# Designing a minibinder against a YaiI/YqxD family protein

Target, a YaiI/YqxD family protein from Eremococcus coleocola: MIKRILVDGDACPVLVQIIKLTDEFKLPCIVFASFDHYSSRPLPKHVRYQYLSPGPDVVDFAIFKASSAEDLVVTQDYGLASLLLAICYVMHQTGQLYSPENIEILLNQRHHHQVLRRLPKGKRIYTKVNYNLDQFEMKLRQFLRQEQIKVE

Starting binder, 89 residues: MSKVAKRISKFYRFLMKRKKEAEGNPVLGFLIKKVLKLLKKLKGESEDDALHLFLAILKFLAKSKAFRPYRKEIAKFLREVEKEEEEEQ

This is the structural model for those sequences.
Amino acid sequence: MIKRILVDGDACPVLVQIIKLTDEFKLPCIVFASFDHYSSRPLPKHVRYQYLSPGPDVVDFAIFKASSAEDLVVTQDYGLASLLLAICYVMHQTGQLYSPENIEILLNQRHHHQVLRRLPKGKRIYTKVNYNLDQFEMKLRQFLRQEQIKVE
Amino acid sequence: MSKVAKRISKFYRFLMKRKKEAEGNPVLGFLIKKVLKLLKKLKGESEDDALHLFLAILKFLAKSKAFRPYRKEIAKFLREVEKEEEEEQ
């Protein structure tokens, strides 16, 4: 069974849902964020922010260093996810669980989408990616229930 | 310089040389750049942490489809680091 959830907190649109579910399942929740995203809002007792210096890949390395086999990491960074799959469970902000099989497809799709966004007219083909918060919550709850059943 | 730090530096140079070969393969190029940044940060870690994290990187790369042309070389690095880990038991 996983023992905590680690969150790539820079621009995480599903943080409220993660906090809600980690409270429900009694799991520690650690949010990794740069000081550029500092928040003074009160946090529930089970949630801790790890604030880090701004800079490229500082948050990525902190998560990579902190992760262990008993973690679930939530991140949209396919590069970080690829490396973490050798260590722990990794979930995209859509609720999709990363796997060795799907990560190569996602990396190729990421490159393809970046090429399309550079069309001469400044086409914003993928600026309207639809984040379904209810779907993320449902998928994370399903994952946590399955992990709980394995222990029981 | 520790044995782990020397191994990390050697692998860093190996990947630096391969950046040009990745020009026609954007997934490979992206992953090379990501790994190079992580290797650079490992030099600031304790020897035990650096060894553990370096092994995780090498194990990922050994199974990566994007790194298939270099699988033989990566496997050699992995064997050398695993041998050093066994000798420290």

The site is mostly helical. On the target, Phe61, Phe64 and Leu83 form a hydrophobic patch beside the acidic Asp57, Asp60 and Asp77, while Glu104, Leu107 and Asn108 line another edge. The binder engages this surface mainly through its second and third helices.

All structures and effects here are computed rather than measured, each outcome reflecting how a predicted interface is rated. Every trial mutates the best design so far, called the reference, and is compared with it.

## The third helix and its neighbors

Trial 1. What happens when binder Leu53 is mutated to Val and Ala66 to Trp?

Result: The pair is predicted to be tolerated, and the starting design remains the reference. In the third helix, Val53 rests against target Phe64 and Lys65 as leucine does. Trp66, in a loop, adds a hydrogen bond to target Glu104 and contact with Asn108, without evident benefit.

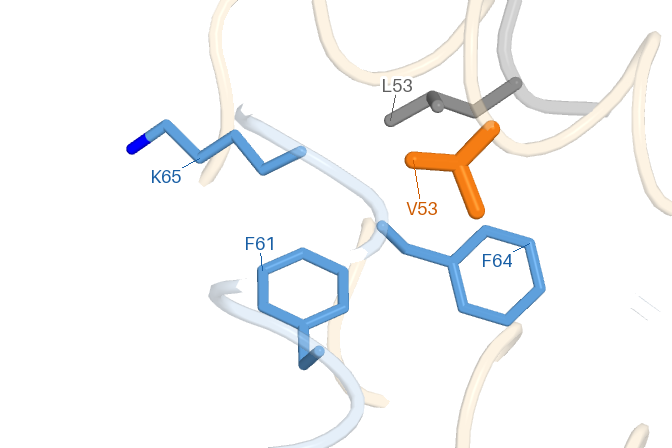
Binder Leu53 to Val, with the old side chain gray, the new one orange, and target Phe61, Phe64 and Lys65 blue. The close-ups each come from a single predicted structure, whose polar contacts are dashed; some don't hold up in repeat predictions, and the text doesn't count them.

Trial 2. How does the binder fare with Leu42 to Met and Phe60 to Gln?

Result: It outperforms the start in silico and becomes the reference. Gln60 keeps phenylalanine's contacts with target Ser82 and Leu83, and its amide hydrogen bonds to the backbone of Ser82 and Ala86. Met42, in the second helix, only grazes target Phe61, where leucine sits snugly. The new hydrogen bonds may help, but neither mutation is tested alone.

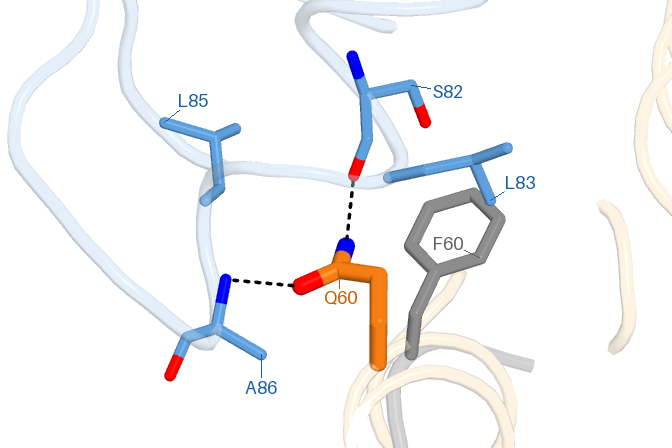
Binder Phe60 to Gln, beside target Ser82, Leu83, Leu85 and Ala86.

## The Leu107 edge and the aromatic patch

Trial 3. What follows from binder Val27 to Ala, Glu45 to Lys and Lys65 to Arg?

Result: These mutations are predicted to impair binding severely. Binder loop residue 45 loses its salt bridge to target Lys65 and now carries the same charge. Binder Arg65 fails to keep lysine's bridge to target Glu104. In the second helix, Ala27 trades packing against target Asn108 for a backbone hydrogen bond. Lost charge pairing is a plausible cause.

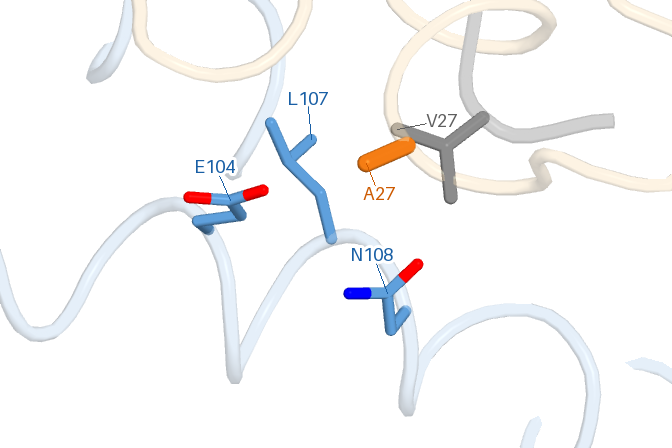
Binder Val27 to Ala, near target Glu104, Leu107 and Asn108.

Trial 4. What is the effect of binder Leu31 to Val, Leu53 to Phe and Leu61 to Ala?

Result: The design underperforms by a wide margin in silico. The shorter Val31 nearly loses touch with target Leu107, and Ala61 gives up a faint contact with target Leu83. Phe53 retains target Phe61 and Lys65 but loses Phe64. Hydrophobic packing probably suffers in several places.

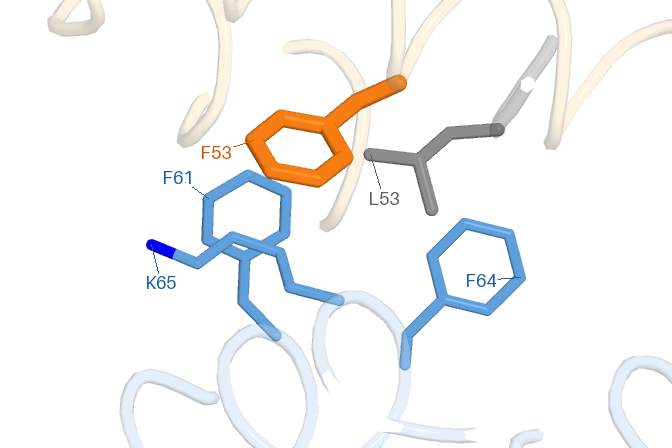
Binder Leu53 to Phe, with target Phe61, Phe64 and Lys65.

Trial 5. How do binder Lys37 to Arg and Ala56 to Pro compare with the reference?

Result: Predicted binding is about the same, so the reference stands. Arg37 preserves the second helix's salt bridge to target Asp57. Pro56 meets target Ile87 as alanine does, and although proline often strains a helix, no net cost appears.

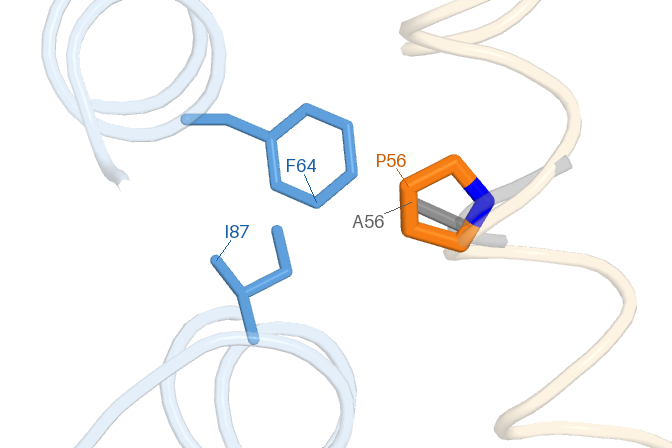
Binder Ala56 to Pro, near target Phe64 and Ile87.

## Around target Gly79 and Leu83

Trial 6. What do binder Lys34 to Leu and Leu38 to Trp do in the second helix?

Result: Together they are predicted to be damaging. Leu34 touches target Gly79 and Leu83 but cannot replace lysine's salt bridges to Asp57, Asp60 and Asp77. Trp38 spreads beyond target Phe61 to Asp60, Phe64, Leu80 and Leu83. The extra packing may not repay the lost charge, or the large ring may itself fit poorly.

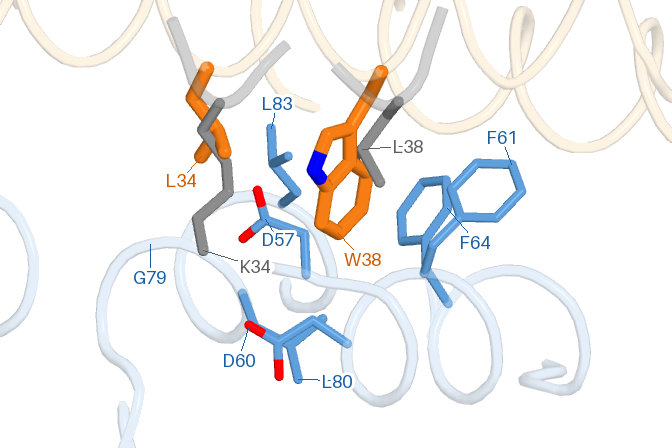
Binder Lys34 to Leu and Leu38 to Trp, among target Asp57, Asp60, Phe61, Phe64 and Leu83.

Trial 7. What happens with binder Phe30 to Gln and Leu53 to Tyr?

Result: The variant underperforms in silico. Phe30, in the second helix, covers target Gly79, Leu107 and Arg110, whereas glutamine reaches only Leu107. Tyr53 keeps leucine's partners, target Phe61, Phe64 and Lys65. Losing the broad ring at position 30 is a likely cost, though the tyrosine may contribute.

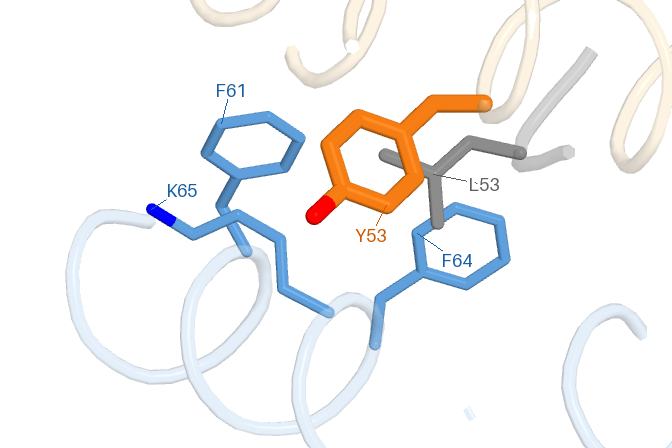
Binder Leu53 to Tyr, with target Phe61, Phe64 and Lys65.

Trial 8. How does the binder respond to Leu53 to Phe and Gln60 to Asn?

Result: Binding is predicted to be greatly impaired. Asn60, one carbon shorter, keeps the hydrogen bond to the backbone of target Ala86 but loses Ser82. Phe53 has the same target partners as leucine. Shorter reach at 60, awkward bulk at 53, or both could be responsible.

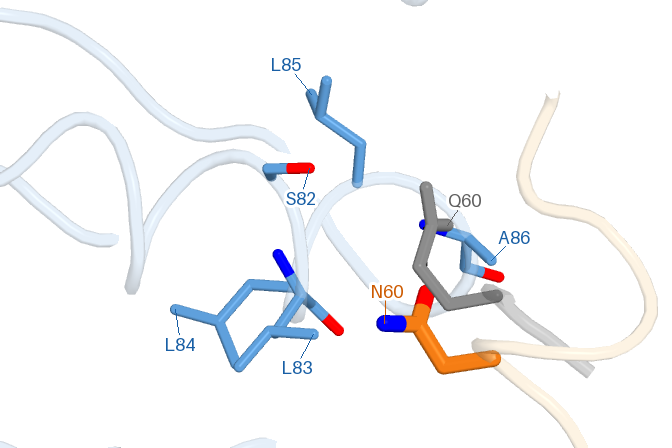
Binder Gln60 to Asn, beside target Ser82 through Ala86.

## The acidic cluster and target Phe61

Trial 9. What comes of binder Lys34 to Met, Lys41 to Tyr and Lys65 to Tyr?

Result: The combination is predicted to be highly damaging. The binder cannot be placed reliably, so its new contacts are unknown. In the reference, Lys34 pairs with the target's aspartates, Lys41 lies against target Asp57 and Phe61, and binder Lys65 pairs with target Glu104. Removing so much positive charge opposite acidic residues may explain the decline.

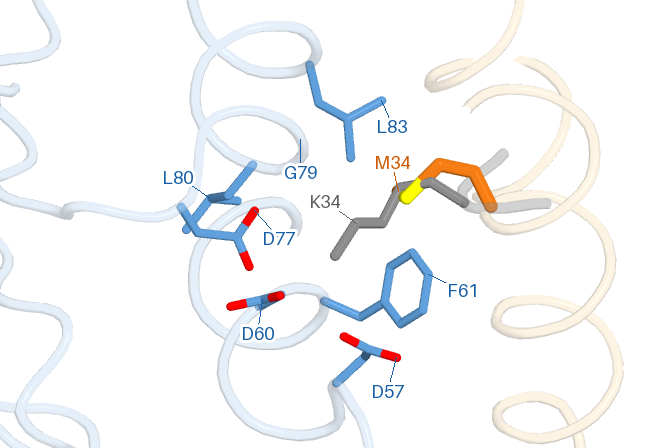
Binder Lys34 to Met, with target Asp57, Asp60, Asp77, Gly79 and Leu83.

Trial 10. What comes of binder Lys41 to Tyr and His52 to Lys?

Result: This pair is predicted to improve binding and enters the reference. Tyr41 retains target Asp57 and Phe61, adds Val58, and hydrogen bonds to the backbone of Pro56. Neither residue at position 52, in the third helix, holds a lasting target contact. Tyrosine's ring and hydroxyl thus seem the likelier source of the gain, which suggests that trial 9 suffers from its other mutations.

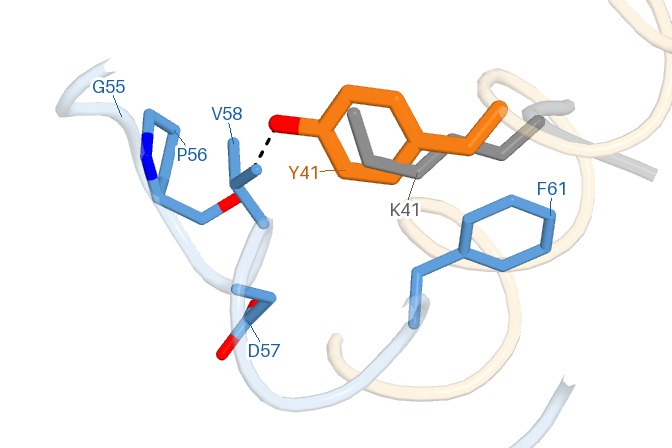
Binder Lys41 to Tyr, beside target Pro56, Asp57, Val58 and Phe61.

Trial 11. How does the binder fare with Lys6 to Arg, Lys37 to Arg and Leu38 to Met?

Result: The set is predicted to be advantageous and is carried forward. Where Leu38 meets only target Phe61, the longer, flexible methionine also reaches Asp60 and Leu83. Arg37 stays against target Pro56 and Asp57 and restores a salt bridge to the latter. Position 6, in the first helix, remains off the interface. Since Arg37 brings no evident gain in trial 5, Met38 is the likeliest contributor, although it is not isolated.

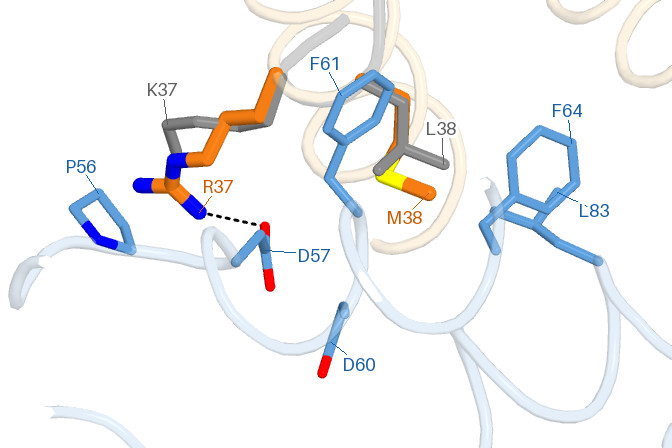
Binder Leu38 to Met and Lys37 to Arg, with target Pro56, Asp57, Asp60, Phe61 and Leu83.

## Binder positions 60 and 38

Trial 12. What is the effect of binder Tyr12 to Leu, Met16 to Glu and Gln60 to Tyr?

Result: The variant roughly matches the reference in silico and is not adopted. Positions 12 and 16, in the first helix, do not engage the target before or after. Tyr60 lies against target Ser82 and Leu83 without glutamine's hydrogen bonds, so those bonds appear dispensable in this setting.

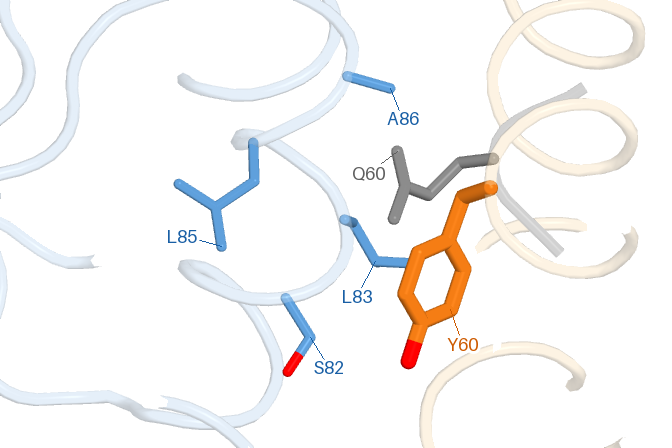
Binder Gln60 to Tyr, beside target Ser82, Leu83, Leu85 and Ala86.

Trial 13. What follows from binder Met38 to Ala, Gln60 to Tyr and Lys65 to Glu?

Result: They are predicted to impair binding sharply. Ala38 keeps target Phe61 but loses Asp60 and Leu83, while binder Tyr41 loses its hold on target Pro56 and Asp57. Tyr60 shifts toward target Leu85 and Ile103 and hydrogen bonds to Glu104. Binder Glu65 bonds to that glutamate through its backbone but brings a like charge nearby. Both lost packing and repulsion could matter.

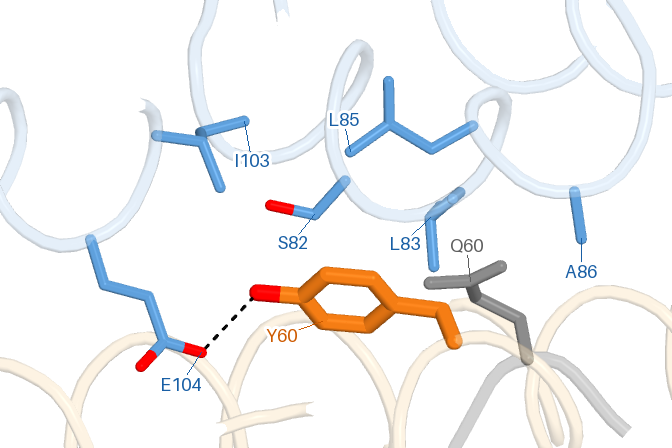
Binder Gln60 to Tyr, with target Ser82, Leu85, Ile103 and Glu104.

Trial 14. What happens with binder Arg18 to Ala and Met38 to Ala?

Result: In silico, the design underperforms heavily. Position 18, in the first helix, has no stable target contact in either form. Ala38 merely brushes target Phe61 and leaves Asp60 and Leu83, suggesting that a methyl group cannot fill methionine's space.

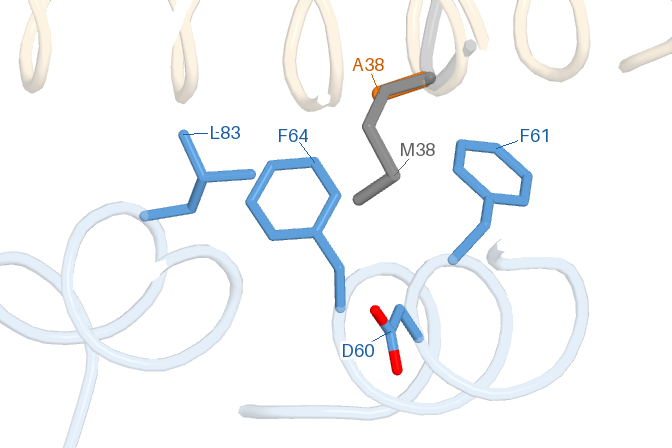
Binder Met38 to Ala, facing target Asp60, Phe61, Phe64 and Leu83.

Trial 15. How does the binder respond to Ala5 to Met and Met38 to Ala?

Result: These mutations are predicted to be very damaging. Position 5, also in the first helix, stays clear of the target, and Ala38 again retains only a faint contact with target Phe61. The same decline with different accompanying mutations points strongly to the loss of Met38.

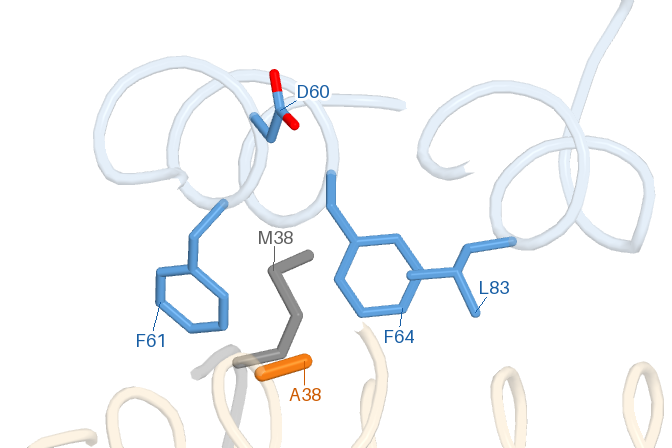
Binder Met38 to Ala, with target Asp60, Phe61, Phe64 and Leu83.

## The whole interface

The best design comes from trial 11: MSKVARRISKFYRFLMKRKKEAEGNPVLGFLIKKVLRMLKYMKGESEDDALKLFLAILKQLAKSKAFRPYRKEIAKFLREVEKEEEEEQ

It carries Lys6 to Arg, Lys37 to Arg, Leu38 to Met, Lys41 to Tyr, Leu42 to Met, His52 to Lys and Phe60 to Gln. It far outperforms the start in silico, and its interface is predicted with confidence.

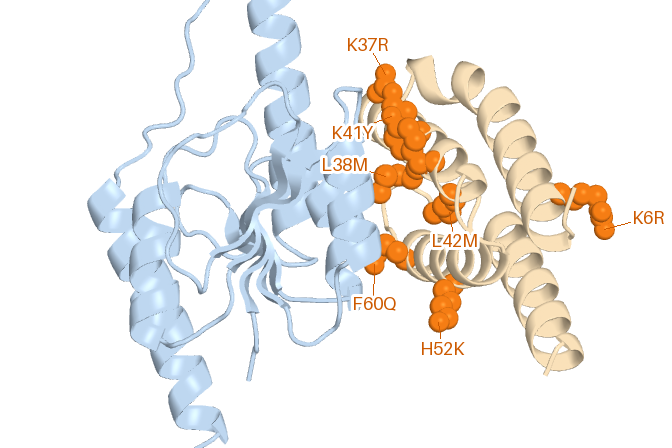
The final complex, with the target pale blue, the binder pale orange, and side chains that differ from the start as orange spheres.

The predictions favor a second helix that combines positive charge with close packing. Binder Lys34 pairs with target Asp57, Asp60 and Asp77, supported by Arg37 at Asp57. A long, flexible Met38 spans target Phe61 and Leu83, and Tyr41 offers both a ring for target Phe61 and a hydrogen bond to the Pro56 backbone.

Around this center, they favor hydrophobic binder residues at 27, 30 and 31 against target Leu107, an aliphatic residue at 53 against target Phe64, and an acidic Glu45 opposite target Lys65. Glutamine suits binder position 60, though tyrosine can be tolerated, and lysine suits binder position 65 near target Glu104.

The clearest thing to avoid is alanine at 38. Removing the charge at 34, reversing it at 45, replacing binder Lys65, trimming the residues facing target Leu107 and placing an aromatic ring at 53 also accompany weaker predicted binding, though each is seen only alongside other mutations.